# Substitutions in a minibinder against NifZ

The target was the nitrogen fixation protein NifZ from Rhodospirillales: MRRETVNELAGPPVFRPGQKVVARYRVKNDGTFPGRDIGDVLVLKGDLGYVRDVGTFLQQFYVYAVEWVDRGVVVGMRGKELLRPEETAAAPGGRP

The starting design was a 77-residue minibinder: SSLYRLAPFFAARGYDVVGMPEDATRDRLRMVLRDKRTGRYVALTPEHMAEIRKRPVFPPDAPVFATREEALAFLRQ

Here is the predicted structure of the unmutated complex.
């Protein structure tokens, strides 16, 4: 992204508890997800999840607690890592 | 490093991550949490953080402070 720092917290969270979301990217554990080995796949691109909660990290951005249905795990996600289901066909690399 | 991957673990227990010492490194990770129920601040030492990353168990012996600055000062010792 070419935009300089934008205070994400100046507005409401893009996603809300209970909302259905889709993973934009594969996520591997870089050692920060507890109870799993480094390199473990936590999320696959296209996975379906539900937002369970919304919090903030260091007063800088929202973090979404997303329950990934087929994985059975709850993973902390940034808004830029998520899509609404209706956005899947419109995402970069998707074909309308 | 994607430290926000940990945030749901803290959020489920009523905490937000609100501080890190500027000199934090991967092997000396430290965090200050705010307890949303009480408004008090919890300091997580490198040992606490290492254990949480290996096992998702909140450390019962983490010290508690009235202010974020006191918790940060503790972690800078």
């Amino acid at each position: 992204m070419r935009r300089e720092t934008v205070n994400e917290l100046a507005g409401p969270p893009v996603f809300r508890p209970g909302q259905k979301v889709v993973a934009r990217y594969r996520v591997k554990n870089d050692g920060t997800f507890p109870g799993r080995d480094i390199g473990d796949v936590l999320v696959l691109k296209g996975d379906l999840g539900y937002v369970r909660d919304v919090g903030t990290f260091l007063q800088q951005f929202y973090v979404y607690a997303v329950e990934w249905v087929d994985r059975g795990v709850v993973v902390g996600m940034r808004g830029k890592e998520l899509l609404r289901p209706e956005e899947t066909a419109a995402a970069p690399g998707g074909r309308p | 490093s994607s430290l926000y991957r940990l945030a749901p673990f803290f959020a489920a227990r009523g905490y937000d991550v609100v501080g890190m010492p500027e000199d934090a490194t991967r092997d000396r990770l430290r965090m200050v949490l705010r307890d949303k129920r009480t408004g008090r601040y919890v300091a997580l030492t490198p040992e606490h953080m290492a254990e949480i990353r290996k096992r998702p168990v909140f450390p019962p012996d983490a010290p508690v402070f009235a202010t974020r600055e006191e918790a940060l000062a503790f972690l800078r010792q």

The site included a largely hydrophobic strand surface, formed by target F57, F61, V63, A65 and V74 to M77, with R78 and E81 alongside. It also took in a target loop running from V27 to G39, which offered backbone groups for hydrogen bonding. Every verdict on binding came from a prediction, and the structures too were computed rather than measured.

## R5Y

In a word, the prediction for R5Y was neutral. In the binder's N-terminal loop, R5 had formed a salt bridge with target E81 and hydrogen-bonded to the G76 backbone. Tyrosine gave up the salt bridge but kept contact with target V27, added V75 and bonded to G76 through its own backbone. These changes may have cancelled out, and the starting design was retained.

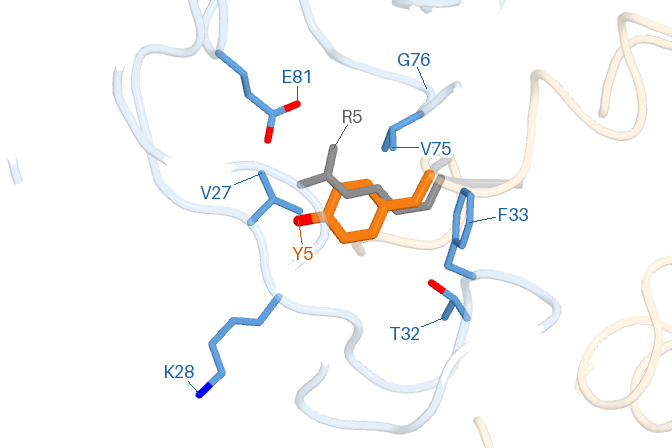
R5Y near target V27, V75, G76 and E81, with the old side chain gray, the new one orange and target residues blue. Dashes in these pictures mark polar contacts in a single prediction; only those that persist from model to model count as bonds in the text.

## S1K/V18F

The predicted effect of S1K/V18F on affinity was detrimental. Binder residue 1, previously without a steady contact, only grazed target D30 as lysine. On the first strand, V18 had brushed target L58 and Q59, whereas phenylalanine settled against Q59. Binder M20 lost contact with target L58, perhaps an unfavorable trade of nonpolar packing for a polar partner.

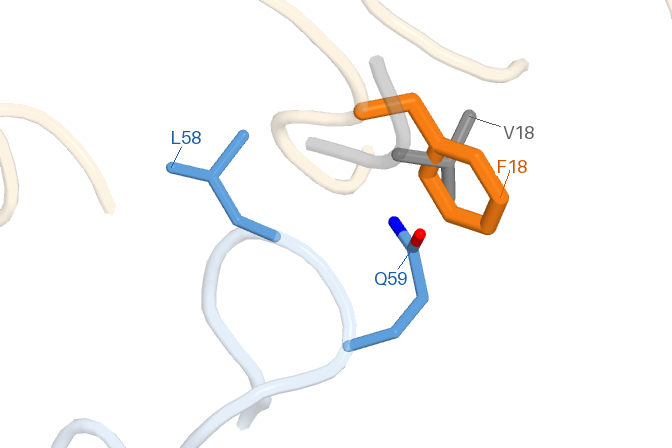
V18F beside target L58 and Q59.

## L6S/A12D

The complex with the L6S/A12D mutant was predicted to be tighter than with the starting design. In the first helix, L6 had touched target T32 and P34, and the smaller serine kept only P34. Position 12 had no lasting contact before or after. Binder R5 gained packing against target F33 and V75 and a backbone hydrogen bond with G76, so reduced bulk may have let it settle closer. Neither substitution was tested alone, and both were carried forward.

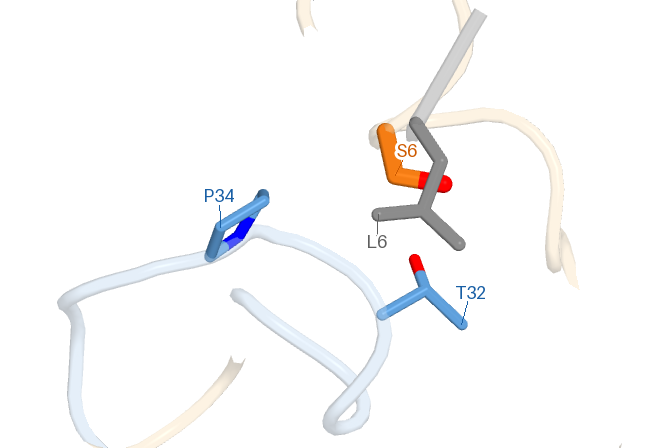
L6S beside target T32 and P34.

## Y4H/P8L

Binding was modelled for Y4H/P8L, which hurt it greatly. Binder Y4, in the N-terminal loop, had spanned the strand surface. Histidine kept the hydrogen bond to target E81 but lost F57 and G76. In the first helix, leucine touched the same residues as P8, target A65 and V74 to G76, yet binder R5 lost its backbone bond to G76. Either the smaller ring or the bulkier leucine could have disturbed the fit.

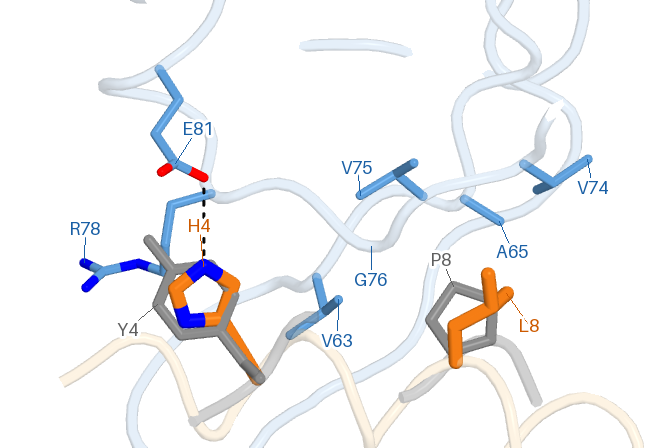
Y4H/P8L with target V63, A65, G76, R78 and E81.

## S1N/M20L

Neutral was the word for the predicted effect of S1N/M20L. Asparagine at the binder's terminus lost a marginal contact with target D30. In the loop after the first strand, leucine kept the contact of M20 with target L58 but not with F57, suggesting that the latter contributed little. The mutant was not adopted.

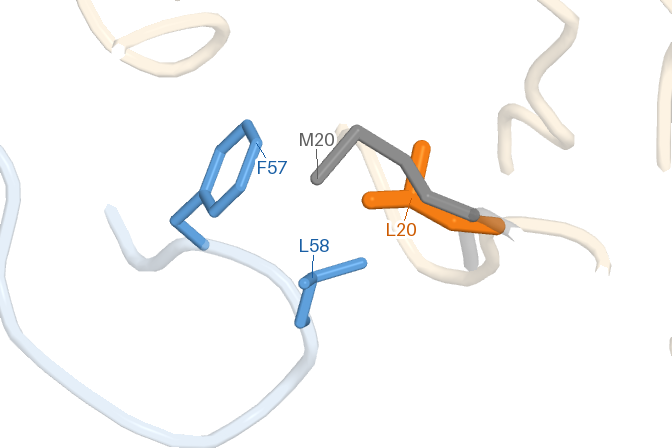
M20L beside target F57 and L58.

## P8F/V17I

The computed effect of P8F/V17I on affinity was strongly detrimental. Phenylalanine at binder position 8 left target V74 and V75 and reached toward D53, V63 and Y64. On the first strand, isoleucine still met target F57 but lost the backbone hydrogen bond that V17 had made with L58. An oversized ring may have displaced the binder, although the pair left the cause unresolved.

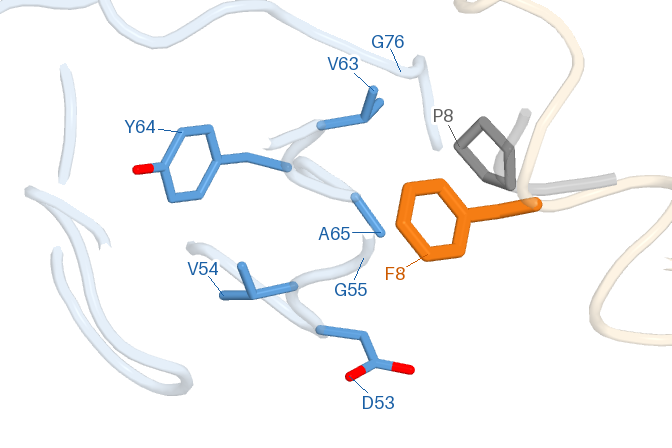
P8F among target D53, V63, Y64, A65 and G76.

## Y4V/L29E

The Y4V/L29E complex was expected to be looser than that of the best design so far. The short valine at binder position 4 no longer reached target G76, M77 or E81. Binder loop residue 29 still touched target T32, but now carried a charge. Both reduced packing and the cost of desolvating a carboxylate were plausible causes.

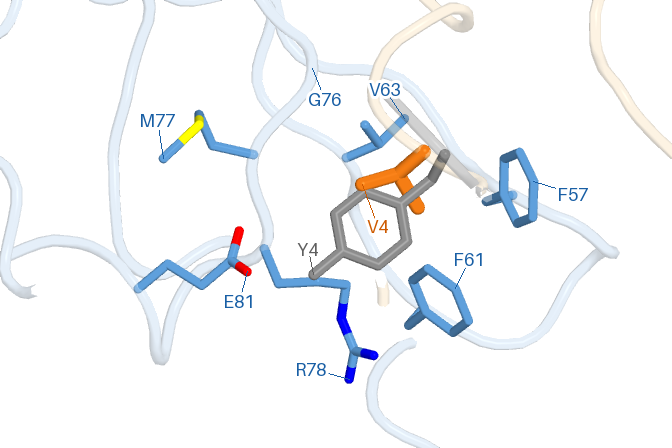
Y4V with target F57, F61, G76, M77 and E81.

## L3M/P56S

In the prediction, L3M/P56S neither helped nor hurt binding. Methionine lay against target T32 as binder L3 had. In the loop after the second helix, serine exchanged the packing of P56 against target P34 and G35 for a hydrogen bond to the G35 backbone. Binder I52 and R53 lost bonds to target G35 and G31, respectively, without apparent net cost. Neither substitution was kept.

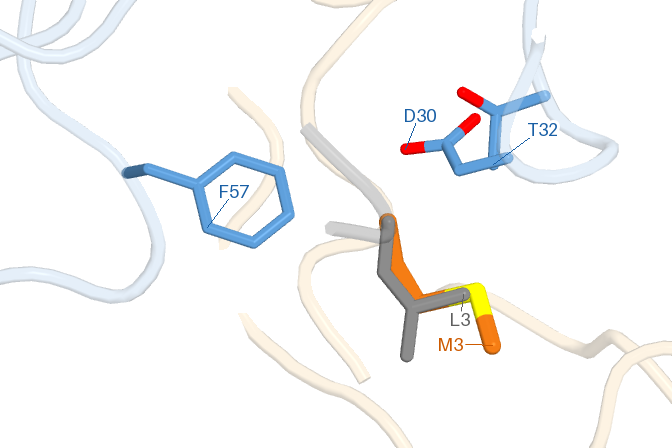
L3M near target D30, T32 and F57.

## Y4F/L29V

Summed up in a word, Y4F/L29V was predicted to be neutral. Removing the hydroxyl of binder Y4 removed its hydrogen bond to target E81, but the ring kept its packing, and the backbone of binder residues 4 and 5 gained bonds to target D30. Valine preserved the contact of L29 with target T32. The hydroxyl thus appeared dispensable, though the best design so far stood.

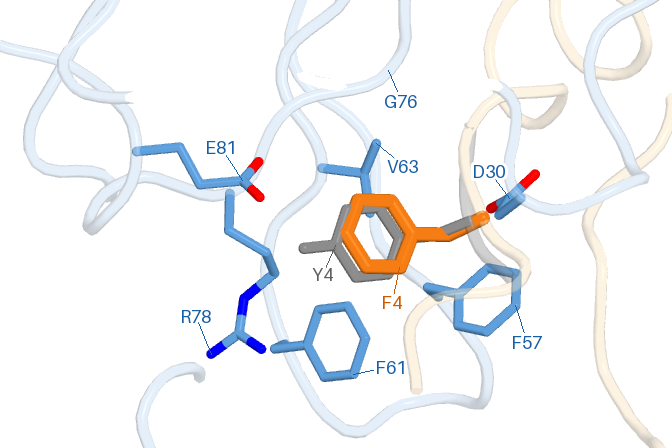
Y4F with target D30, F57, F61, V63 and E81.

## L3F

The expected effect of L3F on affinity was beneficial. Leucine and phenylalanine at this N-terminal loop position both rested against target T32, so the contacts did not explain the gain. A broad ring may simply have covered the surface better. L3F was carried forward.

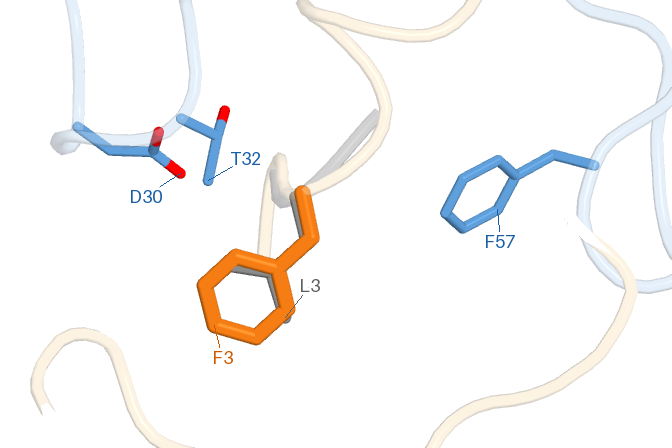
L3F near target D30, T32 and F57.

## Y4M/P8Q

The Y4M/P8Q complex was predicted to be far looser than that of the best design so far. Methionine lost the contacts of binder Y4 with target F61, G76 and E81, while glutamine at position 8 retained only target A65. Binder R5 again lost its backbone bond to target G76. A flexible, polar amide probably suited this nonpolar patch poorly, although its effect was not isolated.

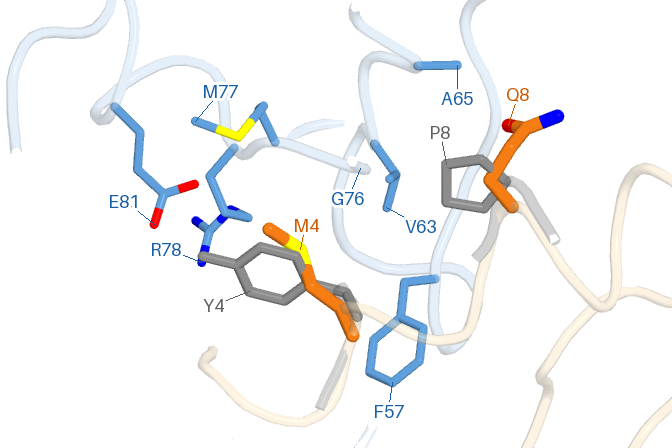
Y4M/P8Q with target F57, V63, A65, G76 and E81.

## F9W/M49F

Binding was computed for F9W/M49F, which helped it. Tryptophan in the first helix lay against target P34, as F9 had. In the second helix, phenylalanine reached target T32, where M49 had made no stable contact. Binder S6 also gained hydrogen bonds to target T32, and binder F3 gained packing against D30. The larger side chains seemed to enclose the target loop more fully, and both were carried forward.

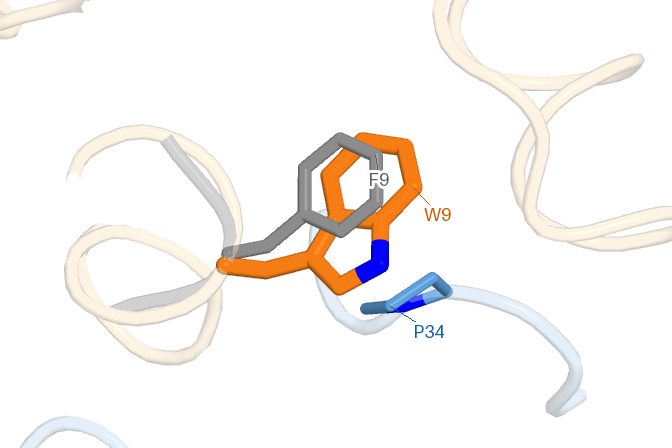
F9W against target P34.

## W9T

In a word, predicted binding with W9T was worse. Threonine at binder position 9 still touched target P34, but aromatic faces stack well on proline rings, and a small side chain presumably offered less. This supported a large ring here without showing that tryptophan surpassed the original phenylalanine.

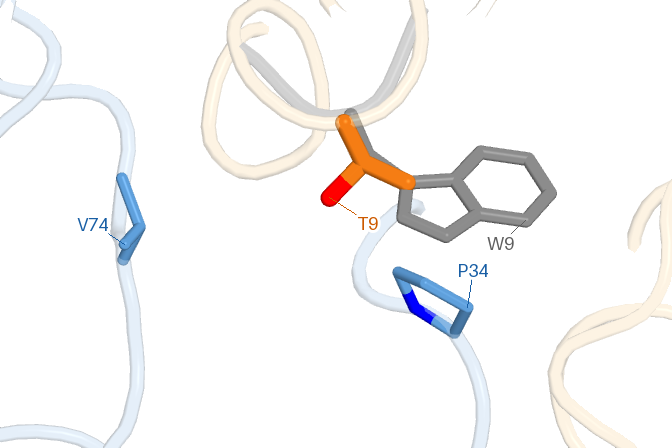
W9T near target P34 and V74.

## S6T/R53Q

The modelled effect of S6T/R53Q on affinity was detrimental. Threonine stayed against target T32 but lost the hydrogen bonds of binder S6. In the second helix, R53 had contacted target G31 and I38 and bonded to the backbones of G31, G35 and R36, whereas glutamine kept only the G35 bond. Both substitutions reduced contact with the target loop, so either could have been responsible.

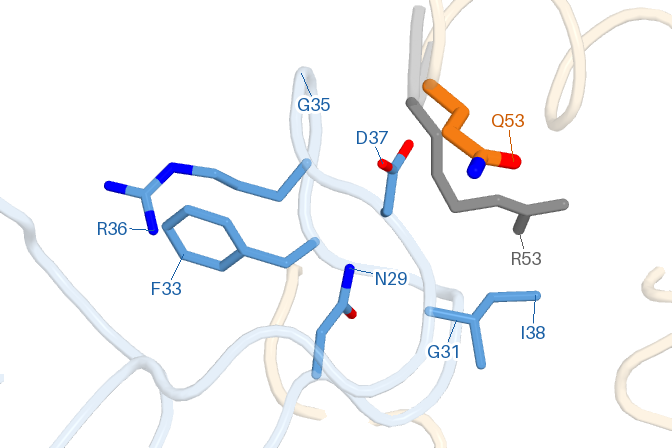
R53Q beside target G31, G35, R36 and I38.

## P8V/R53D

With P8V/R53D, the complex was expected to be much looser than with the best design so far. Valine retained the partners of binder P8, but binder F3 and Y4 lost their backbone bonds to target D30. Aspartate at position 53 made only a hydrogen bond to the target G35 backbone. Its short reach, its negative charge near target D37 and the loss of proline's rigidity could each have contributed.

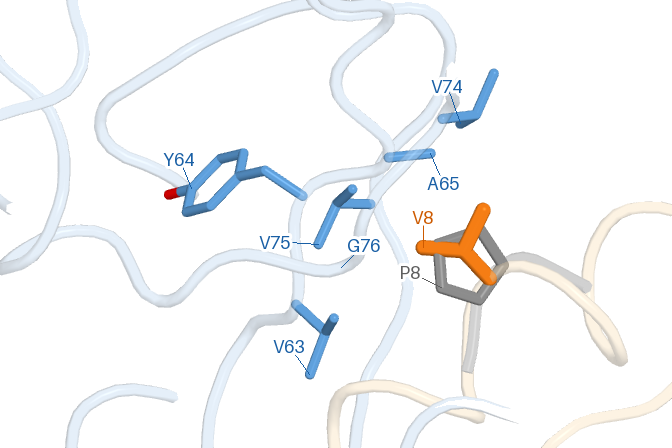
P8V among target A65, V74, V75 and G76.

## Y4L

When binding was modelled for Y4L, it was neither helped nor hurt. Leucine lost target F61 and E81 but still covered F57, V63, G76, M77 and R78, and binder A7 gained contact with V63. This single substitution suggested that position 4 needed hydrophobic reach more than aromaticity, and cast more suspicion on the P8 changes in the earlier pairs. Y4 was retained.

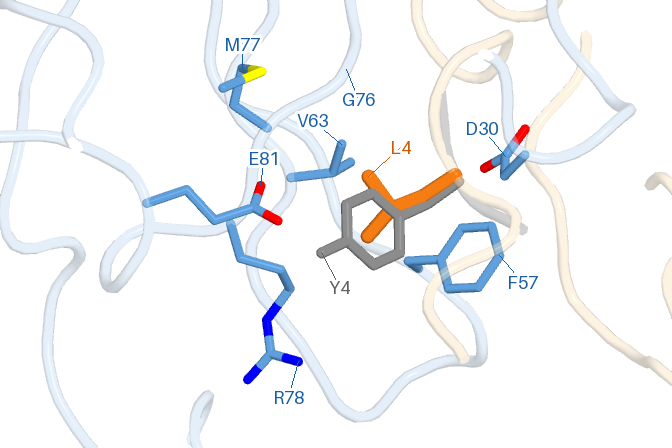
Y4L with target F57, V63, G76, M77 and R78.

## F3H/P56V

The one-word prediction for F3H/P56V was neutral. Histidine kept the backbone bond of binder F3 to target D30 but lost its packing against D30 and T32. Valine at binder position 56 held target P34 and released G35. The contacts did not explain why these losses were tolerated, and the mutant was set aside.

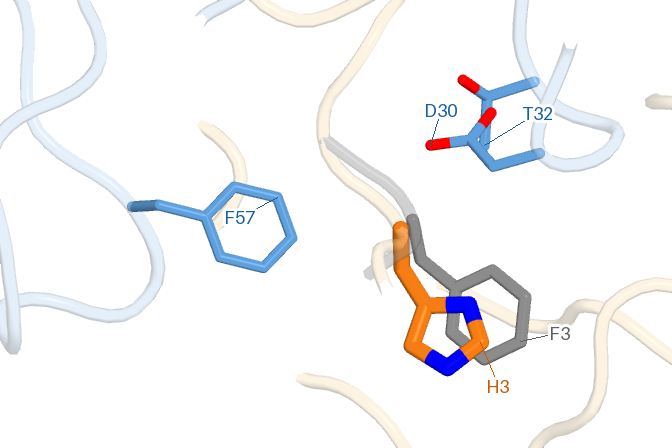
F3H near target D30, T32 and F57.

## F3G/V17F

The predicted effect of F3G/V17F on affinity was unfavorable. Glycine at binder position 3 kept only the backbone bond to target D30, while F17 preserved the contacts of V17 with target F57 and L58. Binder S2 and L29 lost their contacts with target D30 and T32, respectively. Since histidine had shed the same packing as glycine without net penalty, added loop flexibility or bulk at position 17 seemed likelier causes.

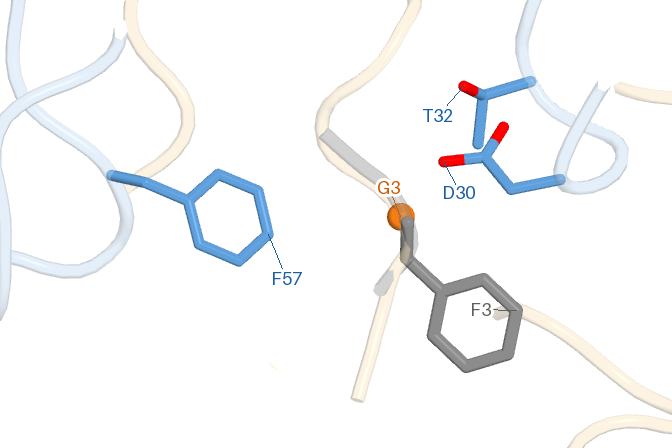
F3G near target D30, T32 and F57.

## The final design and what NifZ favored

The best design overall carried L3F/L6S/F9W/A12D/M49F. Its interface was modelled with confidence, and it was predicted to bind far better than the starting design.

Its sequence was: SSFYRSAPWFADRGYDVVGMPEDATRDRLRMVLRDKRTGRYVALTPEHFAEIRKRPVFPPDAPVFATREEALAFLRQ

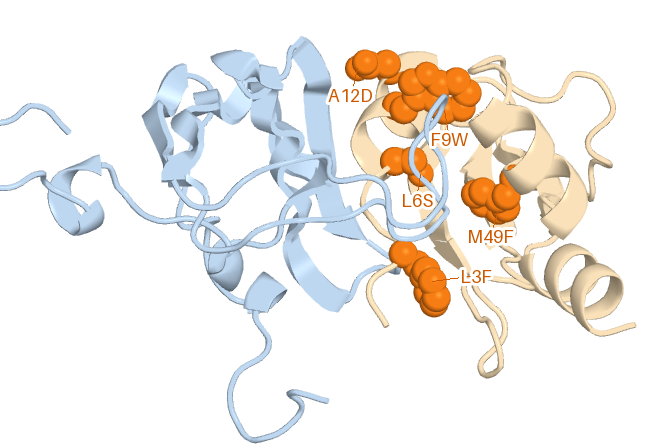
The final complex, with the target pale blue, the binder pale orange and side chains that differ from the start as orange spheres.

On the target's strand surface, the predictions favored a sizeable hydrophobic residue at binder position 4, where tyrosine, phenylalanine and leucine all served, and a compact proline at position 8. Binder V17 supplied a backbone bond to target L58. Binder R5 linked the strands to the target loop, although its salt bridge appeared replaceable.

Around that loop, the predictions favored rings at binder positions 3, 9 and 49, near target T32 and P34, together with a small hydrogen-bonding serine at 6 and a long arginine at 53. Of these, only positions 3 and 9 were tested singly. Binder positions 20 and 56 appeared tolerant, and D12 was carried along without a demonstrated role.

The clearest thing to avoid was replacing binder P8: every mutant that did so was predicted to bind far worse, though each had a second substitution. The predictions also disfavored threonine at position 9 and, on the evidence of pairs, valine at 4, glycine at 3 and shorter side chains at 53.